# Editing an antibody against a Streptomyces recombinase

The target was a resolvase/invertase-type recombinase catalytic domain-containing protein from Streptomyces sp. NBS 14/10, and the binder was an antibody Fv. Every structure and binding outcome here came from computation, not experiment.

Target sequence: MSLGRTYQVDRYGIYERLSRVTEASTSIERQDEACRVEVRRRNGRVVGVWTDEGVSGAKPPLERPGMRELLDHVMGMDALMVWKIDRIARSFLGFAEIVKKLDDHNVALISATEPVDMSGPTGR

Starting design: VH: EVQLVESGGGLIQPGGSLRLSCSASEFNFYIQWMTWVRQAPGKGLEWVSIIATPSLQNYADSVKGRFSISRDDSRNTLYLQMNSLRAEDTAVYYCARLVIEVNPRNPYSTKLIWGQGTMVTVSS VL: QSALTQPPSASGSPGQSVTISCTGTRSDIGGSIGVSWYQQHPGKAPKLIISEDNKRPSGVPARFSGSKSGNRASLTVSGLQTEDEADYYCSSLDFELDRLVFGTGTKVTVL

This is the structural model for those sequences.
């Protein structure tokens, strides 16, 4: 275990989104479980969970109630965990917008299922 | 300064396959979206494909279903798998890093940092 | 495939100014998406000369400037020099199609 890296990211927010009640690929419960397992593997603690049900990934992230509330709490987290990046956005602009806001507050973006970790040397 | 080096180009018959590689020499983890852009002899620039994550990628209509973009961040390498090649795919293929900049005046802007290109010739 | 419209050529004598237009739509240049400009000499890779509509990267001469109004962007080369003879491309992101778009290209000739 490398000294320092695991101690920089302790407080995890979780964001969950389901486009339709009938979205069969995953459920909110499945997303939540996967995210919590990954947070535990990283020796972190969950400080909040924000959910948007019935909300399309094409809808601008700042127009989603759950995402808006999450962004009001970014000061209390070191990282945001999602099941897959497409839970955040399915467009380049939506993704870039959220990444910028997280980066402004030194919040890493992590996917429980994809090899994406934006906790690197982005201004830290 | 990021340097990008493409390889894997060459002469291939129609219907054949090639895999292009792009190695990055310096890698700062700021939104590291990678893209392929091609230029047929004597013609203009044509966007081919872009990738941010395994679940956030897109393709030009002319290559959709035939080309596949991927990345290996542990090796700082971007790939373009090209299948079912046609004569009209003949071009210099550039790898480029796409930087998305967010600012108060224009919330989103893009800029490309280019490699030097690798030539693909599809001829019977 | 949508492309941004540029004049195919432009020319000027050394010391004069040349302005290249780049016309798009509300889903790319006309939106909140910044425009970039690339210079390409024969046999070379394109090089970024303007980003965010009007920003010059370090090392780009001050004689290059950019602007945007509505669906139209412009690149101006003032004090034209012989090394400015090249092809120039504008680029933006089409936010409805979620794609990069390039202009058709303008060949600048120094007389």
């Amino acid at each position: 275990m490398s000294l320092g890296r695991t101690y920089q990211v302790d407080r995890y927010g979780i964001y969950e989104r389901l486009s339709r009640v009938t979205e069969a690929s995953t459920s909110i419960e499945r997303q939540d479980e996967a995210c919590r397992v990954e947070v535990r593997r990283r020796n972190g603690r969950v400080v909040g969970v924000w959910t948007d049900e019935g909300v399309s990934g094409a809808k601008p992230p700042l127009e989603r109630p759950g995402m808006r509330e999450l962004l009001d709490h970014v000061m209390g987290m070191d990282a945001l965990m999602v099941w897959k990046i497409d839970r955040i956005a399915r467009s380049f602009l939506g993704f870039a917008e959220i990444v910028k806001k997280l980066d402004d507050h030194n919040v890493a973006l992590i996917s429980a299922t994809e090899p994406v970790d934006m906790s690197g040397p982005t201004g830290r | 300064e990021v340097q990008l080096v493409e390889s894997g180009g060459g002469l291939i018959q129609p219907g054949g396959s090639l895999r292009l590689s792009c190695s990055a020499s310096e890698f700062n983890f700021y939104i590291q979206w990678m893209t392929w852009v091609r230029q047929a002899p004597g013609k203009g620039l044509e966007w081919v494909s872009i990738i941010a994550t395994p679940s956030l990628q897109n393709y030009a209509d002319s290559v959709k279903g035939r080309f596949s973009i991927s990345r290996d961040d542990s090796r700082n390498t971007l790939y373009l798998q090209m299948n079912s090649l046609r004569a009209e795919d003949t071009a210099v293929y550039y790898c480029a890093r796409l930087v998305i900049e967010v600012n108060p005046r224009n919330p989103y802007s893009t800029k490309l940092i280019w490699g030097q290109g690798t030539m693909v010739t599809v001829s019977s | 495939q949508s492309a941004l419209t540029q004049p195919p050529s432009a020319s000027g004598s050394p010391g004069q100014s040349v302005t290249i237009s780049c016309t798009g739509t509300r889903s790319d240049i006309g939106g909140s998406i910044g425009v970039s400009w690339y210079q390409q000499h024969p046999g070379k890779a394109p090089k970024l000369i303007i980003s965010e509509d009007n920003k010059r990267p370090s090392g780009v001469p001050a004689r290059f400037s950019g602007s945007k109004s509505g669906n139209r962007a412009s690149l101006t080369v003032s004090g034209l020099q012989t090394e400015d003879e090249a092809d120039y491309y504008c680029s933006s992101l089409d936010f409805e199609l979620d794609r990069l778009v390039f202009g058709t290209g303008t060949k600048v000739t120094v007389l």

Binder residues are marked HC (heavy chain) or LC (light chain) and numbered sequentially along each chain. Unmarked residues belong to the target.

The starting design sat across a helical face. HC Trp33, HC Ile50 and HC Leu56 gathered around the target's Phe92, while HC Tyr108, LC Ile33 and LC Phe95 covered Leu93. CDR-H2 reached the loop holding Glu114 and Pro115, and CDR-H3 extended toward Lys100. Each mutant was made from, and compared with, the best design so far, called the parent sequence.

## 1. HC Pro54Ser

It would seem that HC Pro54Ser left predicted affinity lower. The proline in CDR-H2 had rested against the target's Pro115, and with serine no reliable binding arrangement emerged. Proline restricts the backbone and offers a nonpolar ring, and either loss could have mattered. The edit was dropped.

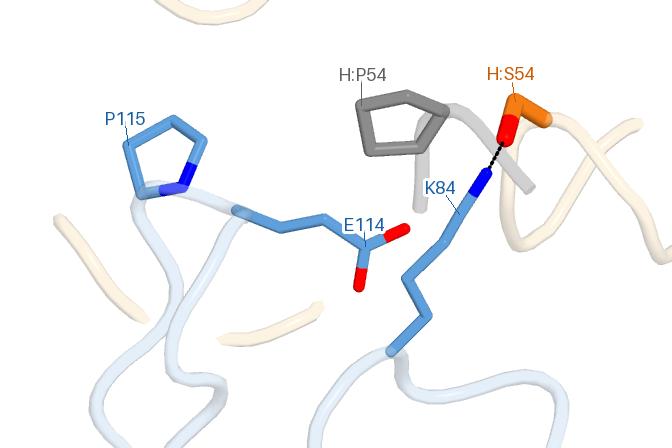
HC Pro54Ser near the target's Lys84, Glu114 and Pro115, with the old side chain gray, the new one orange and target residues blue. These views use one predicted model apiece and draw its polar contacts as dashes; the text counts only contacts that most of the models share.

## 2. HC Tyr108Leu

Against the parent sequence, HC Tyr108Leu roughly tied on predicted affinity. The CDR-H3 tyrosine had touched Leu93 and hydrogen-bonded to Glu97, whereas leucine met Ala96. The binder shifted, losing some contacts and gaining others, including HC Ser55 with Asp86. These changes may have offset each other, and tyrosine stayed.

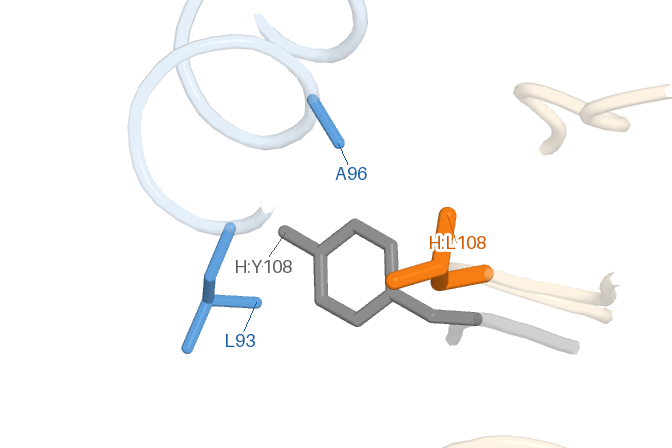
HC Tyr108Leu beside the target's Leu93 and Ala96, with the old binder laid onto the new pose.

## 3. LC Asp98Asn

Checked in silico, LC Asp98Asn looked like an upgrade. The CDR-L3 aspartate had touched Ser91 and Phe92 and hydrogen-bonded to the Phe92 backbone. Asparagine kept these contacts and added a bond to the Arg90 backbone, plausibly because an amide can donate hydrogen bonds where a carboxylate cannot. HC Ser55 also gained bonds to the backbone of Ile85 and Asp86, although HC Leu56 lost touch with Phe92. This mutant became the parent sequence.

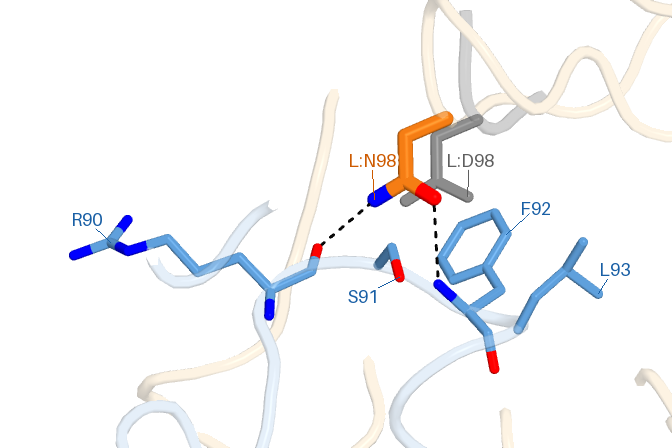
LC Asp98Asn with the target's Arg90, Ser91, Phe92 and Leu93.

## 4. HC Ser55Ala

The HC Ser55Ala mutant behaved in the model as a severely compromised binder. This CDR-H2 serine had lain against Lys84 and Asp86, hydrogen-bonding to Glu114 and the backbone of Ile85 and Asp86. With alanine, the binder could not be placed with confidence. Only a hydroxyl had been removed, which suggested that it anchored the loop. Serine was retained.

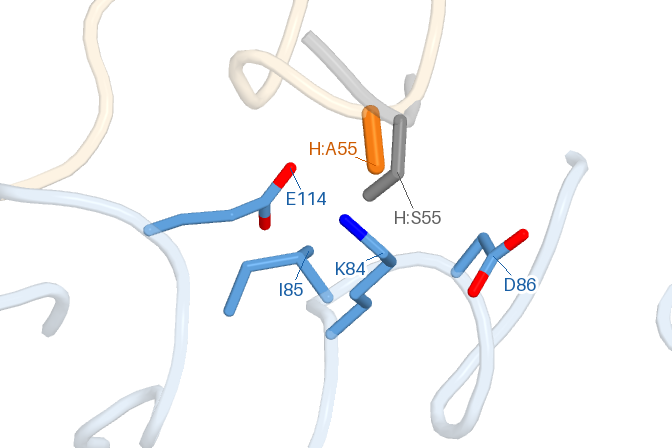
HC Ser55Ala laid onto the earlier design's pose, with the target's Lys84, Ile85, Asp86 and Glu114.

## 5. LC Ser32Lys

Carrying LC Ser32Lys, the binder was predicted to attach more firmly. The CDR-L1 serine had only grazed Leu93, but lysine formed a salt bridge with Glu97. Its length and positive charge apparently suited this acidic spot on the helix. The edit was carried forward.

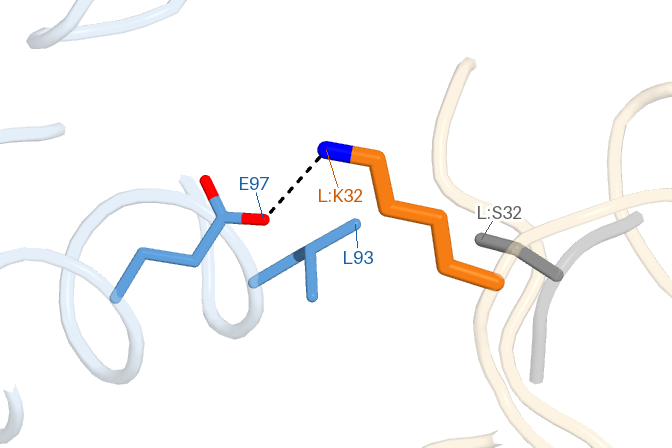
LC Ser32Lys with the target's Leu93 and Glu97.

## 6. HC Trp33Ile

HC Trp33Ile appeared to leave predicted affinity higher. Like tryptophan, isoleucine at this CDR-H1 position contacted the target's Phe92 and Phe95. HC Ala52 now reached both rings as well, and HC Leu56 met Ser91. The smaller hydrophobic side chain probably let its neighbours settle closer, and it joined the parent sequence.

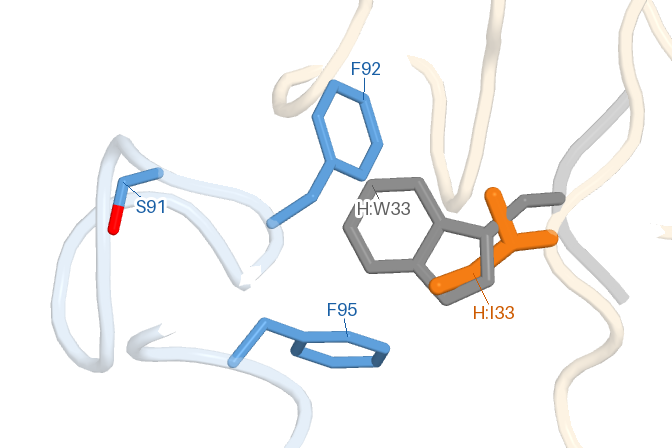
HC Trp33Ile with the target's Ser91, Phe92 and Phe95.

## 7. LC Arg99Gln

LC Arg99Gln came out about level with the parent sequence on predicted affinity. Neither residue made lasting contact with the target from this CDR-L3 position, so the lost charge seemed to matter little. The edit was not adopted here.

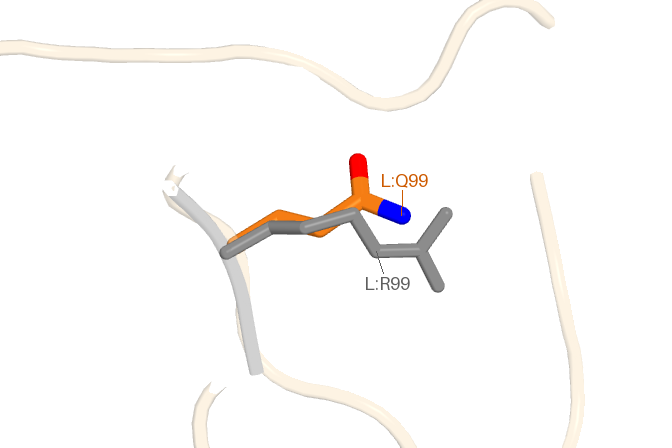
LC Arg99Gln, with no target residue close enough to be drawn.

## 8. HC Tyr30Ser

In silico, HC Tyr30Ser looked like a major downgrade. The CDR-H1 tyrosine had leaned on the target's Val99 and Met118, and the serine mutant had no dependable docking position. Serine was presumably too short and polar to cover those hydrophobic side chains. Tyrosine stayed.

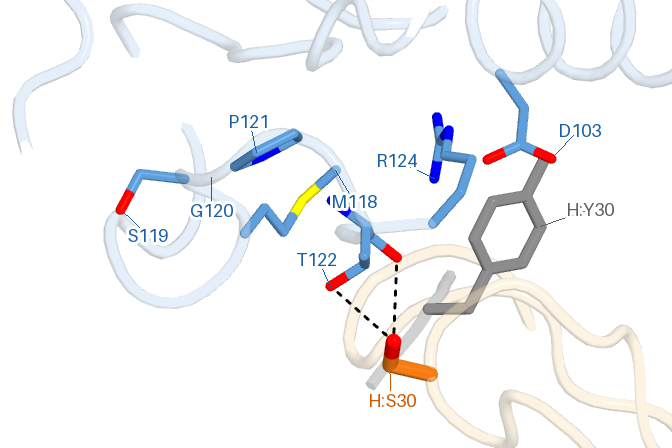
HC Tyr30Ser near the target's Asp103, Met118, Ser119 and Arg124.

## 9. LC Asn98Met

LC Asn98Met behaved as a far weaker binder in the prediction. Methionine still touched Phe92 but lost the Ser91 contact and the hydrogen bonds to the Arg90 and Phe92 backbone, and the binder took a different pose. Nonpolar contact was apparently a poor substitute for those bonds. The edit was discarded.

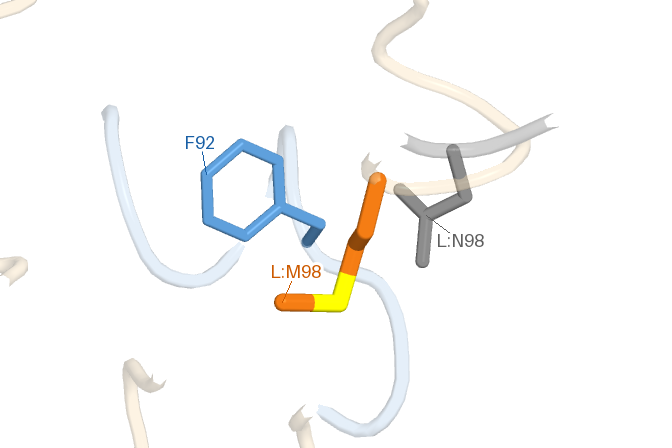
LC Asn98Met beside the target's Phe92, with the old binder laid onto the new pose.

## 10. HC Pro54Gly

With HC Pro54Gly, the binder was expected to attach much less firmly. In this parent sequence the proline lay against Glu114, and glycine left the binding arrangement uncertain. Serine and glycine both free the backbone and remove the ring, so the results together suggested that CDR-H2 depended on proline's rigidity or shape. Proline was kept.

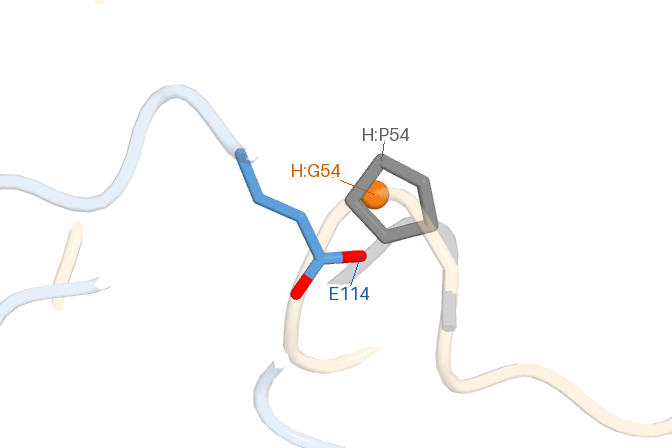
HC Pro54Gly laid onto the earlier design's pose, with the target's Glu114.

## 11. HC Leu56Ala

It would seem that HC Leu56Ala left predicted affinity far lower. By now this CDR-H2 leucine nestled among the target's Ile85, Arg90, Ser91, Phe92 and Phe95. The alanine mutant found no convincing fit, probably because a methyl group could not fill that largely hydrophobic space. Leucine stayed.

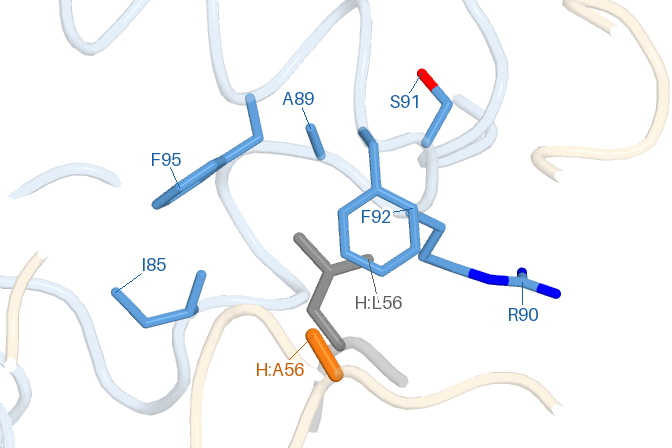
HC Leu56Ala laid onto the earlier design's pose, with the target's Ile85, Arg90, Phe92 and Phe95.

## 12. LC Lys32Phe

Against the parent sequence, LC Lys32Phe lost heavily on predicted affinity. Phenylalanine traded the Glu97 salt bridge for contact with Leu93. Farther away, HC Thr53 and HC Pro54 let go of Glu114, and HC Ser55 left Lys84. As lysine had also beaten serine, charge pairing seemed to be what this position rewarded. Lysine remained.

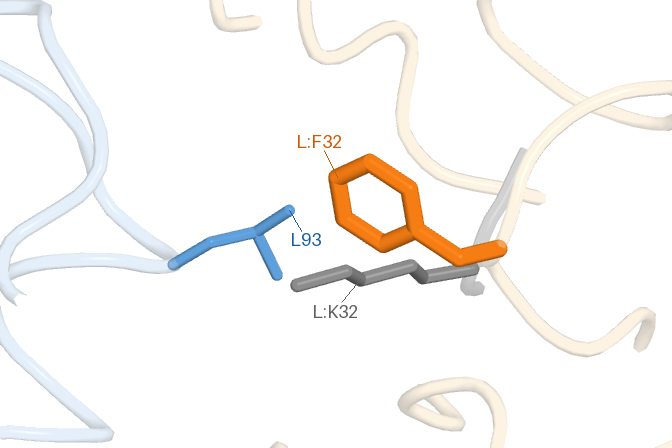
LC Lys32Phe beside the target's Leu93, with the old binder laid onto the new pose.

## 13. HC Leu56Tyr

Checked computationally, HC Leu56Tyr looked like a steep downgrade. Leucine had fitted between Ile85 and the target's Phe92 and Phe95, but tyrosine yielded no trustworthy pose. Its long, rigid ring may have crowded the space that alanine underfilled, pointing to a medium-sized side chain. The edit was rejected.

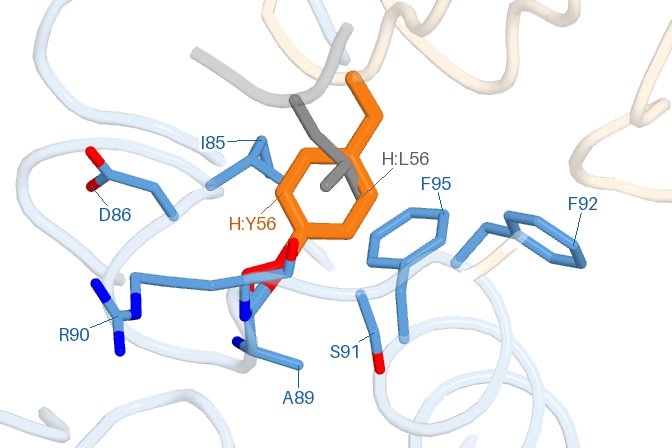
HC Leu56Tyr among the target's Ile85, Asp86, Arg90, Phe92 and Phe95.

## 14. LC Asn98Val

The LC Asn98Val mutant behaved as a badly compromised binder in the model. Valine touched only Phe92, without asparagine's hydrogen bonds to the target backbone. The binder shifted, and HC Thr53 and HC Pro54 lost Glu114. New contacts, including a salt bridge from HC Arg97 to Asp103, apparently did not compensate. As with methionine, the missing amide was the likely cause, and asparagine was retained.

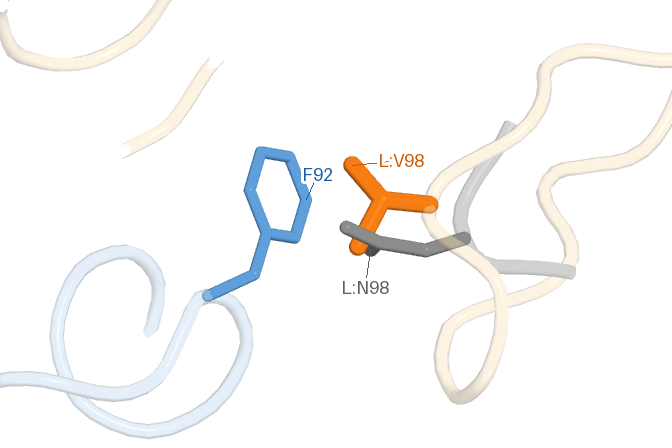
LC Asn98Val beside the target's Phe92, with the old binder laid onto the new pose.

## 15. HC Thr53Ser/Asn58Asp and LC Phe95Leu/Arg99Gln

Carrying HC Thr53Ser/Asn58Asp and LC Phe95Leu/Arg99Gln, the binder was predicted to hold on more firmly. In CDR-H2, HC Ser53 kept threonine's Ile85 contact and Glu114 hydrogen bond but gave up Val116. HC Asn58 had brushed Phe92, while aspartate made no persistent contact. In CDR-L3, LC Leu95 sat against Leu93, which LC Phe95 had by then only skimmed, and LC Gln99 stayed clear of the target.

Elsewhere, HC Tyr30 gained a hydrogen bond to the Leu109 backbone, and HC Ile100 reached Leu93. This mutant alone could not assign credit, although LC Arg99Gln had been neutral by itself. All four edits were carried forward.

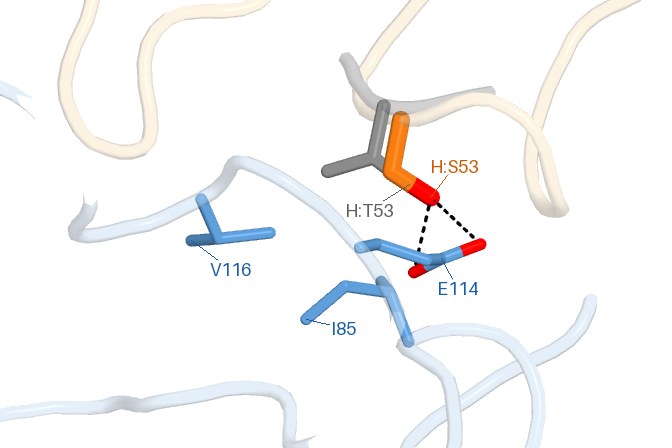
HC Thr53Ser with the target's Ile85, Glu114 and Val116.

## 16. HC Ser53Thr

The reversal HC Ser53Thr appeared to leave predicted affinity lower. Threonine kept the contacts with Ile85 and Glu114 and regained Val116, but HC Tyr30 lost its Leu109 bond and HC Pro54 lost Glu114. The extra methyl group may have kept those neighbours from settling. This isolated HC Ser53 as a contributor in this background, and it stayed.

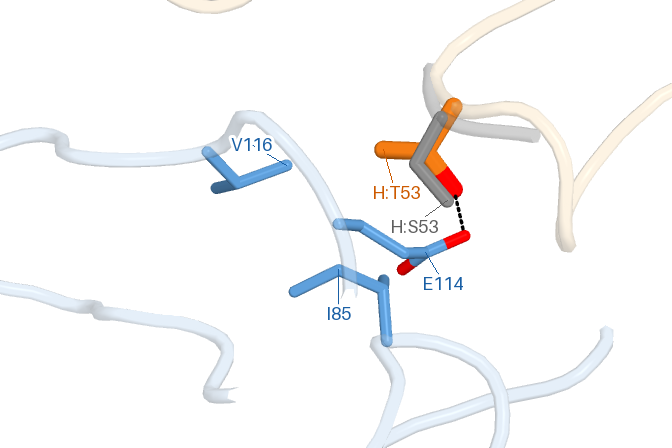
HC Ser53Thr with the target's Ile85, Glu114 and Val116.

## The best design

Mutant 15 was the best overall, with a confidently modelled interface and far better predicted binding than the start. It carried HC Trp33Ile/Thr53Ser/Asn58Asp and LC Ser32Lys/Phe95Leu/Asp98Asn/Arg99Gln.

Final design: VH: EVQLVESGGGLIQPGGSLRLSCSASEFNFYIQIMTWVRQAPGKGLEWVSIIASPSLQDYADSVKGRFSISRDDSRNTLYLQMNSLRAEDTAVYYCARLVIEVNPRNPYSTKLIWGQGTMVTVSS VL: QSALTQPPSASGSPGQSVTISCTGTRSDIGGKIGVSWYQQHPGKAPKLIISEDNKRPSGVPARFSGSKSGNRASLTVSGLQTEDEADYYCSSLDLELNQLVFGTGTKVTVL

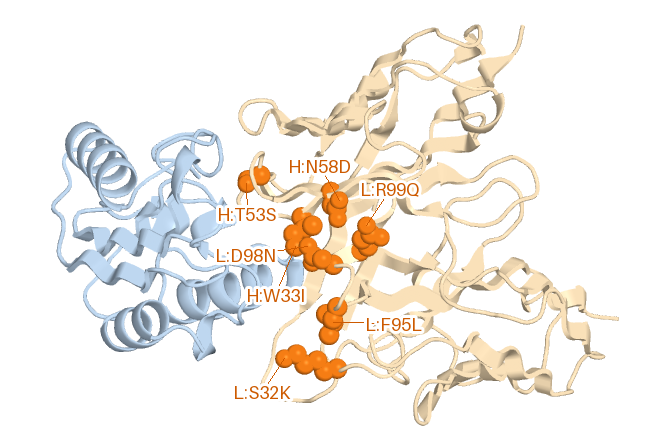
The whole final complex, with the target pale blue, the binder pale orange and side chains that differ from the start as orange spheres.

## What this target wants from a binder

The predictions favored well-fitted hydrophobic side chains around the target's Phe92 and Phe95, notably HC Ile33 and HC Leu56. HC Ile100, HC Tyr108, LC Ile33 and LC Leu95 covered neighbouring Leu93, while the large HC Tyr30 lay against Leu109 and Val116.

Around that core, they favored specific polar partners: the amide of LC Asn98 for the Arg90 and Phe92 backbone, and the positive charge of LC Lys32 for Glu97. Near Ile85, Asp86 and Glu114, they preferred small hydroxyl-bearing side chains flanking a rigid residue, as in HC Ser53, HC Pro54 and HC Ser55.

The predictions argued against hydrophobic replacements at LC 32 or LC 98, loosening HC 54, removing the HC 55 hydroxyl, shrinking HC 30, and making HC 56 much smaller or larger. HC 108 and LC 99 tolerated the substitutions tried, with no predicted gain on their own.